# Substitutions in a nanobody against a Chryseobacterium helix-turn-helix regulator

The starting design is a 122-residue nanobody modelled against a helix-turn-helix transcriptional regulator from Chryseobacterium, or possibly one domain of it. All structures and binding effects here are computed, and none is measured.

Target: KMIQEKLRTLRKQKKMSQETMAKILSTDTSSYSRKENGKSKIHDDEWEKLAKALEVSVDDIKESEFSGNCSQ

Starting nanobody: QVQLQESGGGLVQPGGSLRLSCSASGSISSIFVMGWYRQALGKQRELVANIFSGGITDYIDSVKGRFTISRDNAKNMVYLQMNSLKPEDTAVYFCNALPLPKRVTEIVSDYWGQGTQVTVSS

This is the structural model for those sequences.
Amino acid sequence: KMIQEKLRTLRKQKKMSQETMAKILSTDTSSYSRKENGKSKIHDDEWEKLAKALEVSVDDIKESEFSGNCSQ
Amino acid sequence: QVQLQESGGGLVQPGGSLRLSCSASGSISSIFVMGWYRQALGKQRELVANIFSGGITDYIDSVKGRFTISRDNAKNMVYLQMNSLKPEDTAVYFCNALPLPKRVTEIVSDYWGQGTQVTVSS
């Protein structure tokens, strides 16, 4: 389980709603919310779509494997 | 600095149409999202529509199908076509722009126009 804190922070800074992010991933808002809250996985192709829409790199939004924010 | 100038507001009867325009000028490197907000008397400012640099648009439910936001990047203009206007649409409409940060960690502030009055009255 990993709360996507970098993603959430950047999304809010860029004025994007979870609804808009869900559109980018071709899913519904509740499914996106689960991904952002660490209750569902974000796949590699999804990371690329989000990074493109936010005009950043995947590393800018994806949590580090060594981050203390993840539960084991 | 970015300066935003709105135009196109006015008085219109219910069912009528107005087109709002907003020009952006000044020290513009890149604008990630431009949008329209509105504030009715005694209420908080609310989002109406956004258009992102990639062309994605977003609207609040009450205006979907009636309002269309569009962007002319060559002219640094954003437009809001407002059709089927209702008295509930009466408000001051503000143009808003959020620049793309130079670095991901940079905190940027958005810019606001002065506002243009739209009044829908029988």

Numbering runs sequentially along each chain, without an antibody scheme. The nanobody sits over the target loop K15–S17 and its neighboring helices. Nanobody V33, Y37, F52, L98 and D110 surround target K15, while F32 in CDR1 lies against target K14, M16, L54 and E55. CDR2 extends toward target T20, K23 and I24, and CDR3 reaches target L10, V56 and D60.

Substitutions are always in the nanobody. Each variant is built on and compared with the baseline, the best design so far.

## F52T

F52 in CDR2 packs against target K15 and M16. With threonine there, predicted affinity is about the same, and the baseline stands. T52 keeps only M16, but the G54 backbone gains a hydrogen bond to target E55 and I56 meets target A53, which may offset the lost ring. Nanobody D61 also comes near the like-charged target E19.

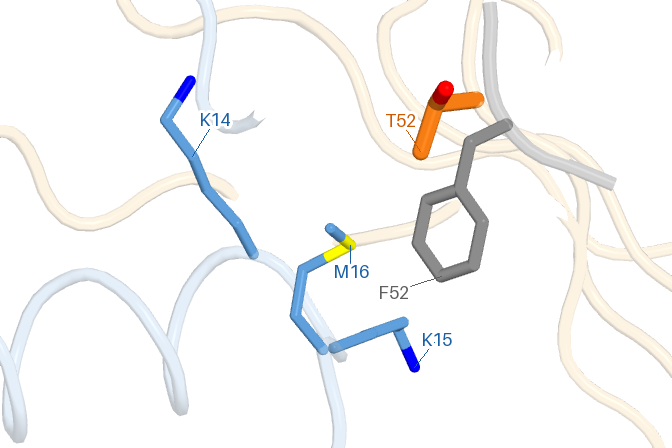
F52T with target K14, K15 and M16; close-ups show the old side chain in gray, the new in orange and target residues in blue. In every panel, a dashed line is a polar contact in that particular model; the text follows the consensus of the predictions, so the two can differ.

## L100M

L100 in CDR3 only grazes target K14 and E55. Methionine leaves predicted affinity essentially unchanged and is not kept. It packs against E55, while nanobody D61 again approaches target E19. Exchanging one flexible hydrophobe for another at the interface edge seems to matter little.

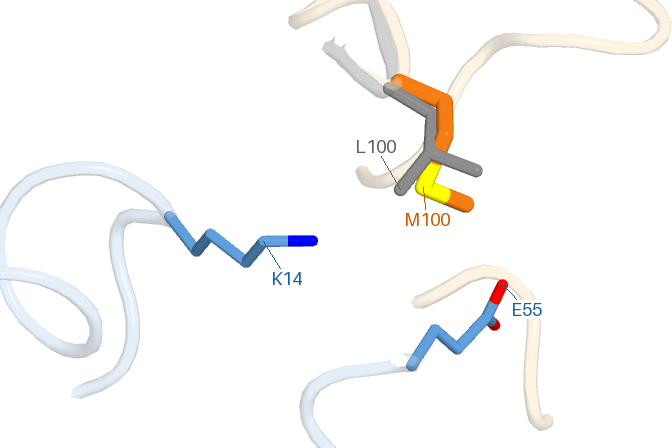
L100M with target K14 and E55.

## V33A/D58I

V33 in CDR1 rests on target K15. D58 in CDR2 hydrogen-bonds to target S17 and T20 and forms a salt bridge with K23, though it lies near the negative E19. Predicted affinity falls sharply, and the pair is dropped. No reliable pose emerges. Alanine offers less packing surface and isoleucine has no side-chain hydrogen bonds, so either could be responsible.

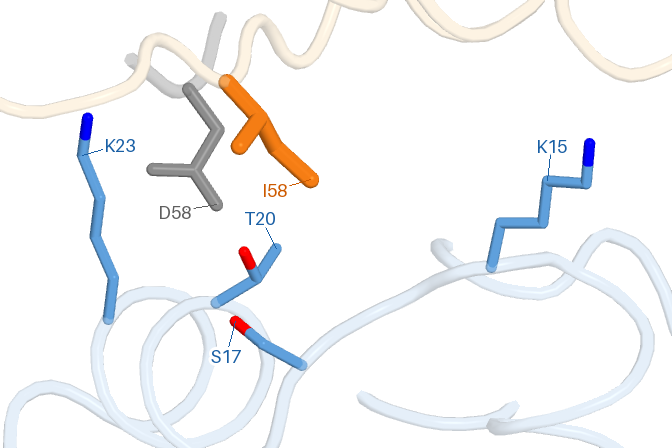
D58I with target K15, S17, T20 and K23.

## L98K

L98 in CDR3 packs against target K14 and K15. Lysine brings a large fall in predicted affinity and is discarded. The model cannot place this variant confidently, but a positive charge beside two target lysines is plausibly repelled.

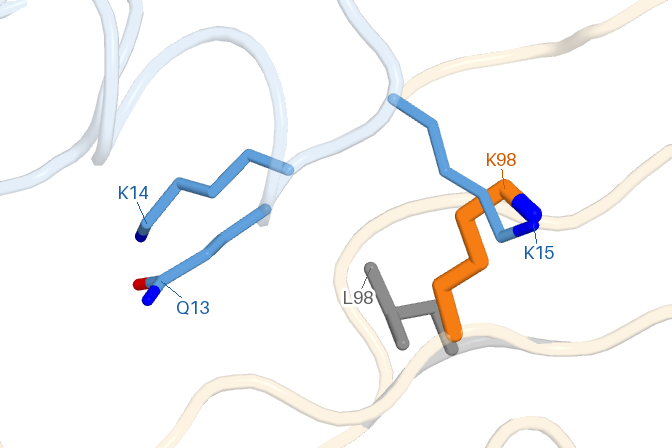
L98K, laid onto the earlier design's pose, with target Q13, K14 and K15.

## F32L/D110S

F32 covers target K14, M16, L54 and E55, and D110 in CDR3 packs and forms a salt bridge with target K15. Predicted affinity falls steeply, so the baseline holds. There is no dependable pose to inspect. Shrinking the ring and removing the charge could each be costly, and this variant cannot separate them.

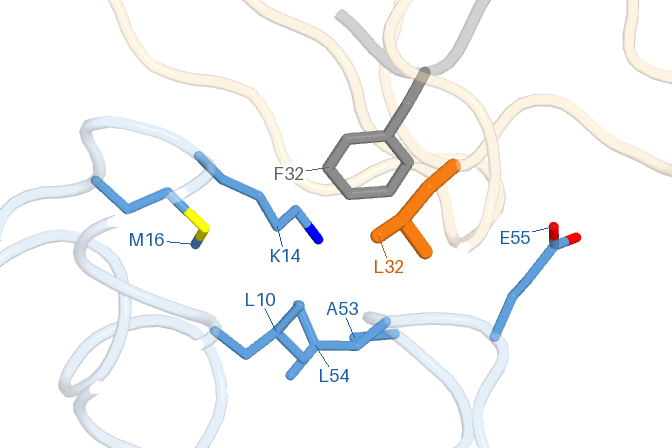
F32L with target L10, K14, M16, A53, L54 and E55.

## F32D/L98D

Aspartates replace both F32, on the target patch around M16 and L54, and L98, on target K14 and K15. Predicted affinity falls and neither is kept. The pose is uncertain. Although acids might seem suited to nearby lysines, these remove hydrophobic packing, and D32 could sit uncomfortably near target E55.

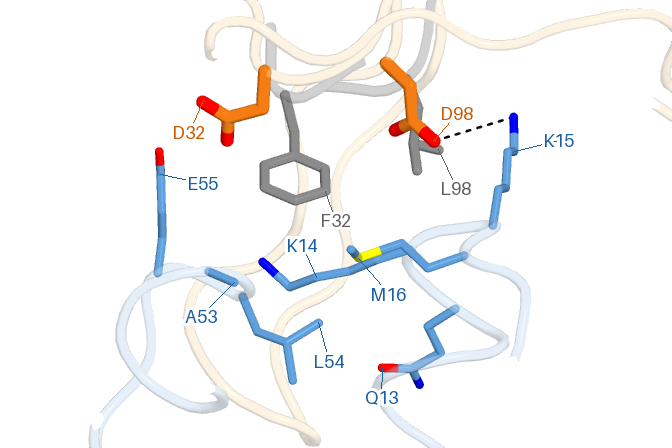
F32D/L98D with target Q13, K14, K15, M16, A53, L54 and E55.

## F52Q

Glutamine takes the place of the F52 ring on target K15 and M16. Predicted affinity falls, leaving the baseline as it is. No convincing pose is found. Since threonine is tolerated, loss of the ring alone is an unlikely explanation; a long, flexible polar chain may simply fit poorly against M16.

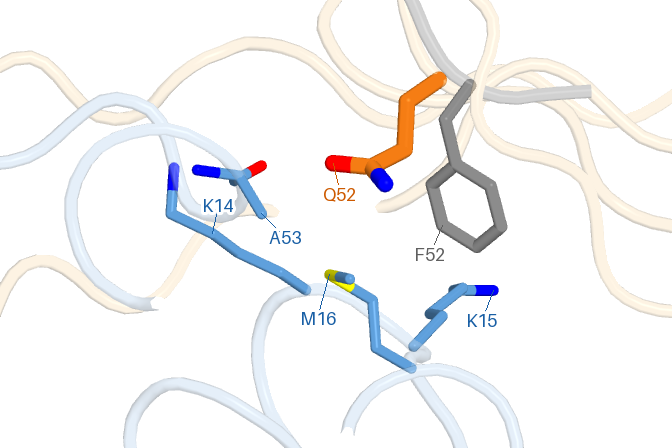
F52Q with target K14, K15, M16 and A53.

## D58E

D58, which bonds to target S17, T20 and K23 close to E19, is lengthened by one methylene. Predicted affinity rises, and D58E enters the baseline. E58 keeps the hydrogen bonds to S17 and T20, adds one to the S17 backbone and packs on T20. Both the K23 salt bridge and the close approach to E19 disappear. The extra reach probably places the carboxylate better among hydrogen-bond donors and away from a like charge.

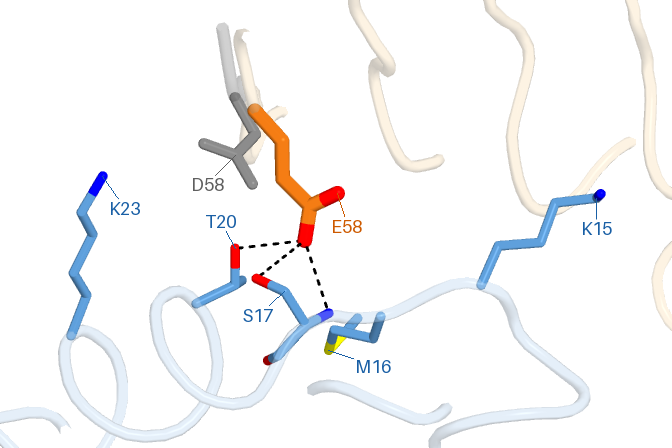
D58E with target K15, M16, S17, T20 and K23.

## G54A

G54 in CDR2 lies at the fringe of target E55. Predicted affinity holds level with alanine, which is not adopted. A54 remains just as marginal, so its methyl apparently finds little to fill. Elsewhere, D110 gains packing on target K15.

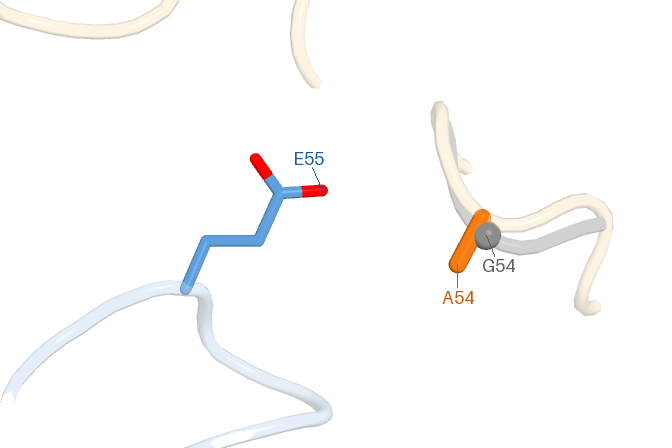
G54A with target E55.

## I56W

Nanobody I56 in CDR2 packs on target I24. With tryptophan, predicted affinity rises, and the substitution joins D58E in the baseline. W56 spans target T20, K23 and I24, and nanobody N96 gains a hydrogen bond to target K15. The broad indole likely suits this helix face, where threonine's methyl and lysine's aliphatic stem extend the nonpolar surface.

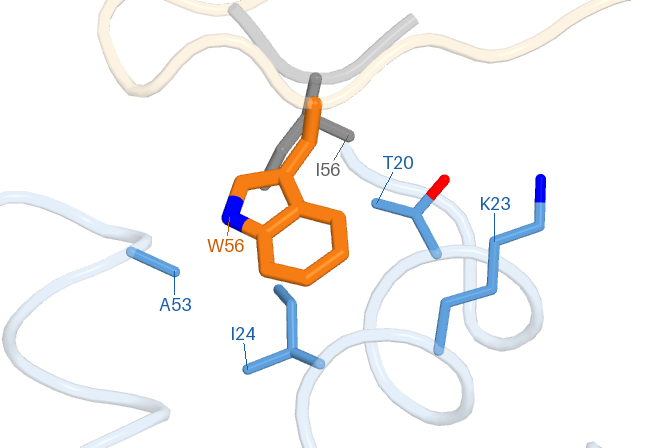
I56W with target T20, K23, I24 and A53.

## S53G/L98S

S53 in CDR2 hydrogen-bonds to target E55, and L98 leans on target K14 and K15. Trimming both makes predicted affinity fall a long way, and the variant is set aside. Without a trustworthy pose, the lost hydroxyl and the lost packing both remain suspects.

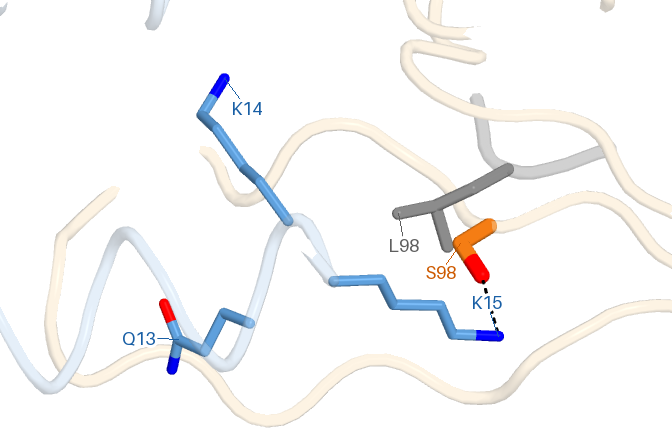
L98S with target Q13, K14 and K15.

## L98S/V104I

Here the change at L98, beside target K14 and K15, comes with one at V104, which in CDR3 contacts target V56 and D60. Predicted affinity again falls sharply, so neither is retained. S98 packs on and hydrogen-bonds to K15. I104 moves to target K6 and L10, with a backbone hydrogen bond to Q13, while L100 meets target K14 and P101 meets Q13. CDR3 appears to rearrange, but its new contacts do not explain the loss.

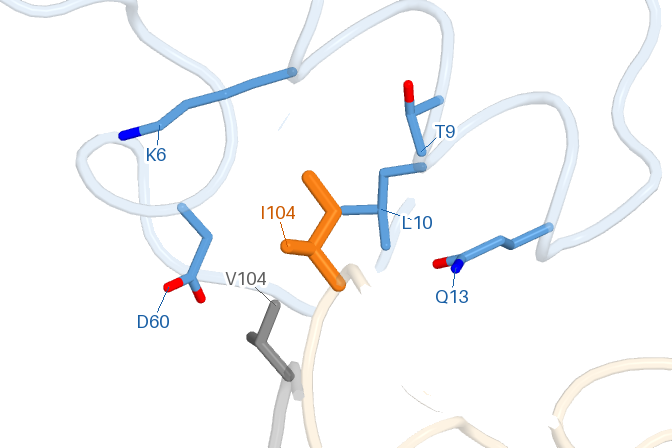
V104I, with the old binder laid onto the new pose, beside target K6, T9, L10, Q13 and D60.

## S53G

This variant removes only the S53 side chain, which bonds to target E55. Predicted affinity falls, and serine stays. G53 scarcely reaches E55, suggesting that the hydrogen bond is useful, although glycine may also loosen CDR2.

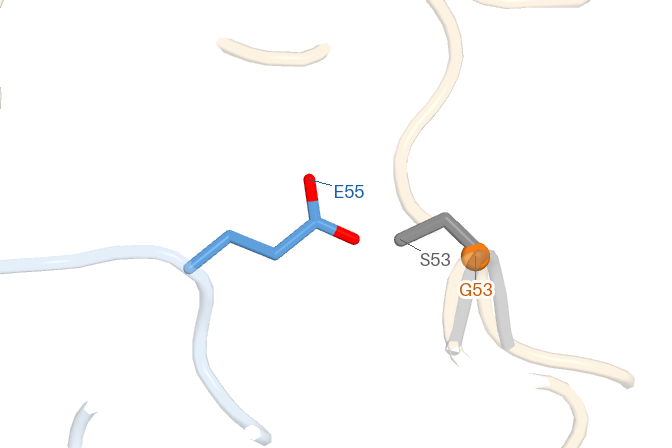
S53G with target E55.

## L98S

Now L98, packed on target K14 and K15, is the only residue changed. The fall in predicted affinity is large, and the baseline remains. S98 packs and hydrogen-bonds with K15 but gives up K14, which L100 now packs against. V104 leaves target V56 and D60. Serine alone can thus account for much of the loss in both preceding pairs, perhaps by pushing a loop that still carries L100 into a poorer arrangement.

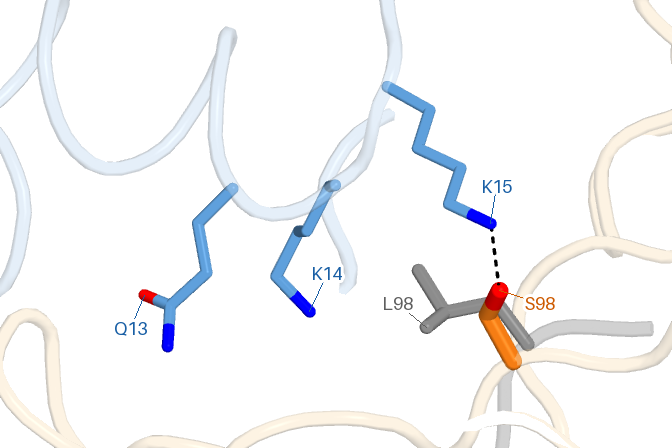
L98S with target Q13, K14 and K15.

## L98S/L100G

Both CDR3 leucines change: L98, on target K14 and K15, and L100, just brushing target K14 and E55. Predicted affinity rises, and both substitutions enter the baseline. S98 packs on K15, and G100 hardly meets K14. P101 settles on target L10 and Q13, and Y37 regains its hydrogen bond to target K15. V104 shifts from target V56 and D60 to K6, T9 and L10, and E58 loses its packing on target T20.

Adding L100G therefore reverses the effect of L98S, possibly because glycine lets CDR3 bend into a better fit. L100G is not tested alone, so whether it needs the serine is unknown.

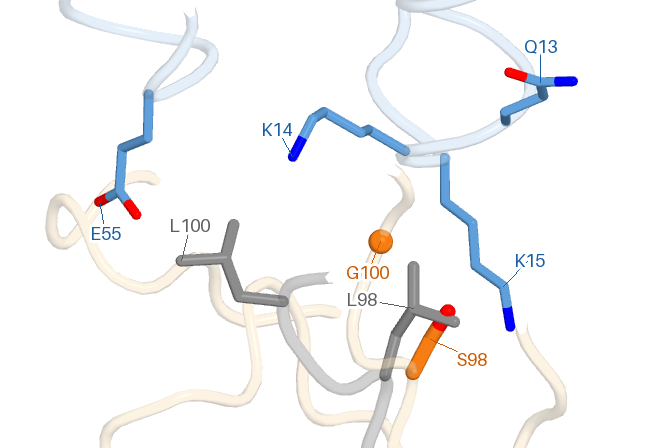
L98S/L100G with target Q13, K14, K15 and E55.

## S53G/V104I

S53 still bonds to target E55, and V104 now lies on target K6, T9 and L10. Changing both, predicted affinity falls, and the pair is dropped. G53 loses the hydrogen bond, while I104 keeps valine's partners and adds a backbone bond to target Q13. The result resembles S53G alone on the earlier baseline, which points to the glycine but leaves isoleucine's own effect unresolved.

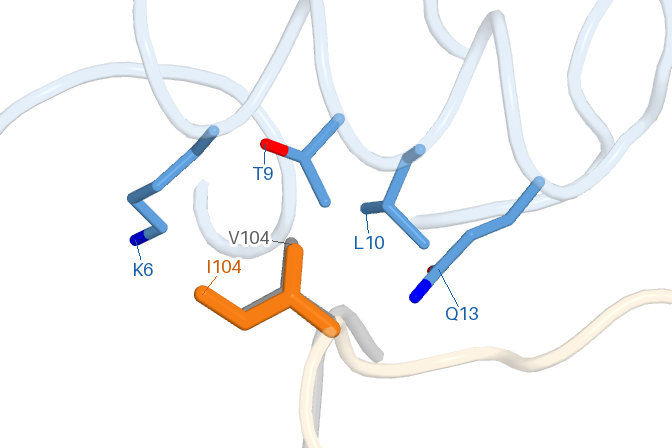
V104I with target K6, T9, L10 and Q13.

## E58S

E58 packs on target S17 and hydrogen-bonds to its backbone, its side chain and T20. With serine, predicted affinity falls heavily, so glutamate stays. No pose is well supported. Serine is probably too short to maintain this network, and it lacks the carboxylate shared by aspartate and glutamate.

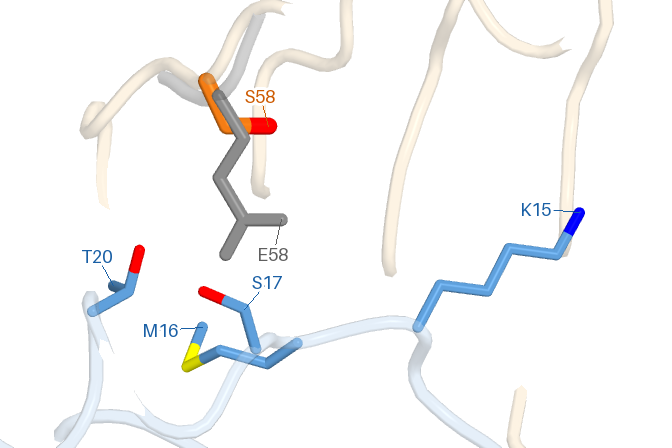
E58S, laid onto the earlier design's pose, with target K15, M16, S17 and T20.

## The resulting design and what the target wants

The best design is I56W/D58E/L98S/L100G. Its predicted affinity is far above that of the start, with moderate confidence in the modelled interface.

Final nanobody: QVQLQESGGGLVQPGGSLRLSCSASGSISSIFVMGWYRQALGKQRELVANIFSGGWTEYIDSVKGRFTISRDNAKNMVYLQMNSLKPEDTAVYFCNASPGPKRVTEIVSDYWGQGTQVTVSS

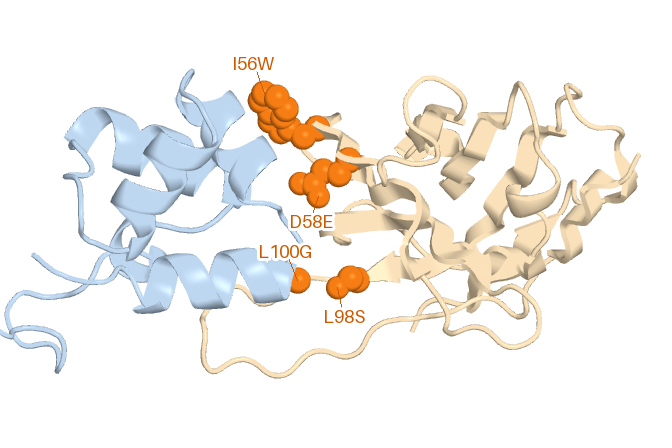
The final complex, with the target in pale blue, the nanobody in pale orange and side chains that differ from the start as orange spheres.

The predictions favor a binder that encloses target K15, with V33, F52 and S98 packing against it, Y37 and N96 supplying hydrogen bonds, and D110 the opposite charge. F32 covers the target patch around M16 and L54. Keeping F32, V33 and D110 is prudent, though each is changed only in a pair.

In CDR2, the predictions favor a hydroxyl at 53 for target E55, a broad aromatic at 56 for target T20, K23 and I24, and a long acid at 58 for target S17 and T20. Position 52 accepts phenylalanine or threonine. In CDR3, they favor S98 together with G100, with P101 and V104 lying along the target helix from K6 to Q13.

They disfavor glutamine at 52, glycine at 53, serine at 58 and lysine at 98. Serine at 98 is also best avoided while leucine remains at 100, so those two positions should be designed together.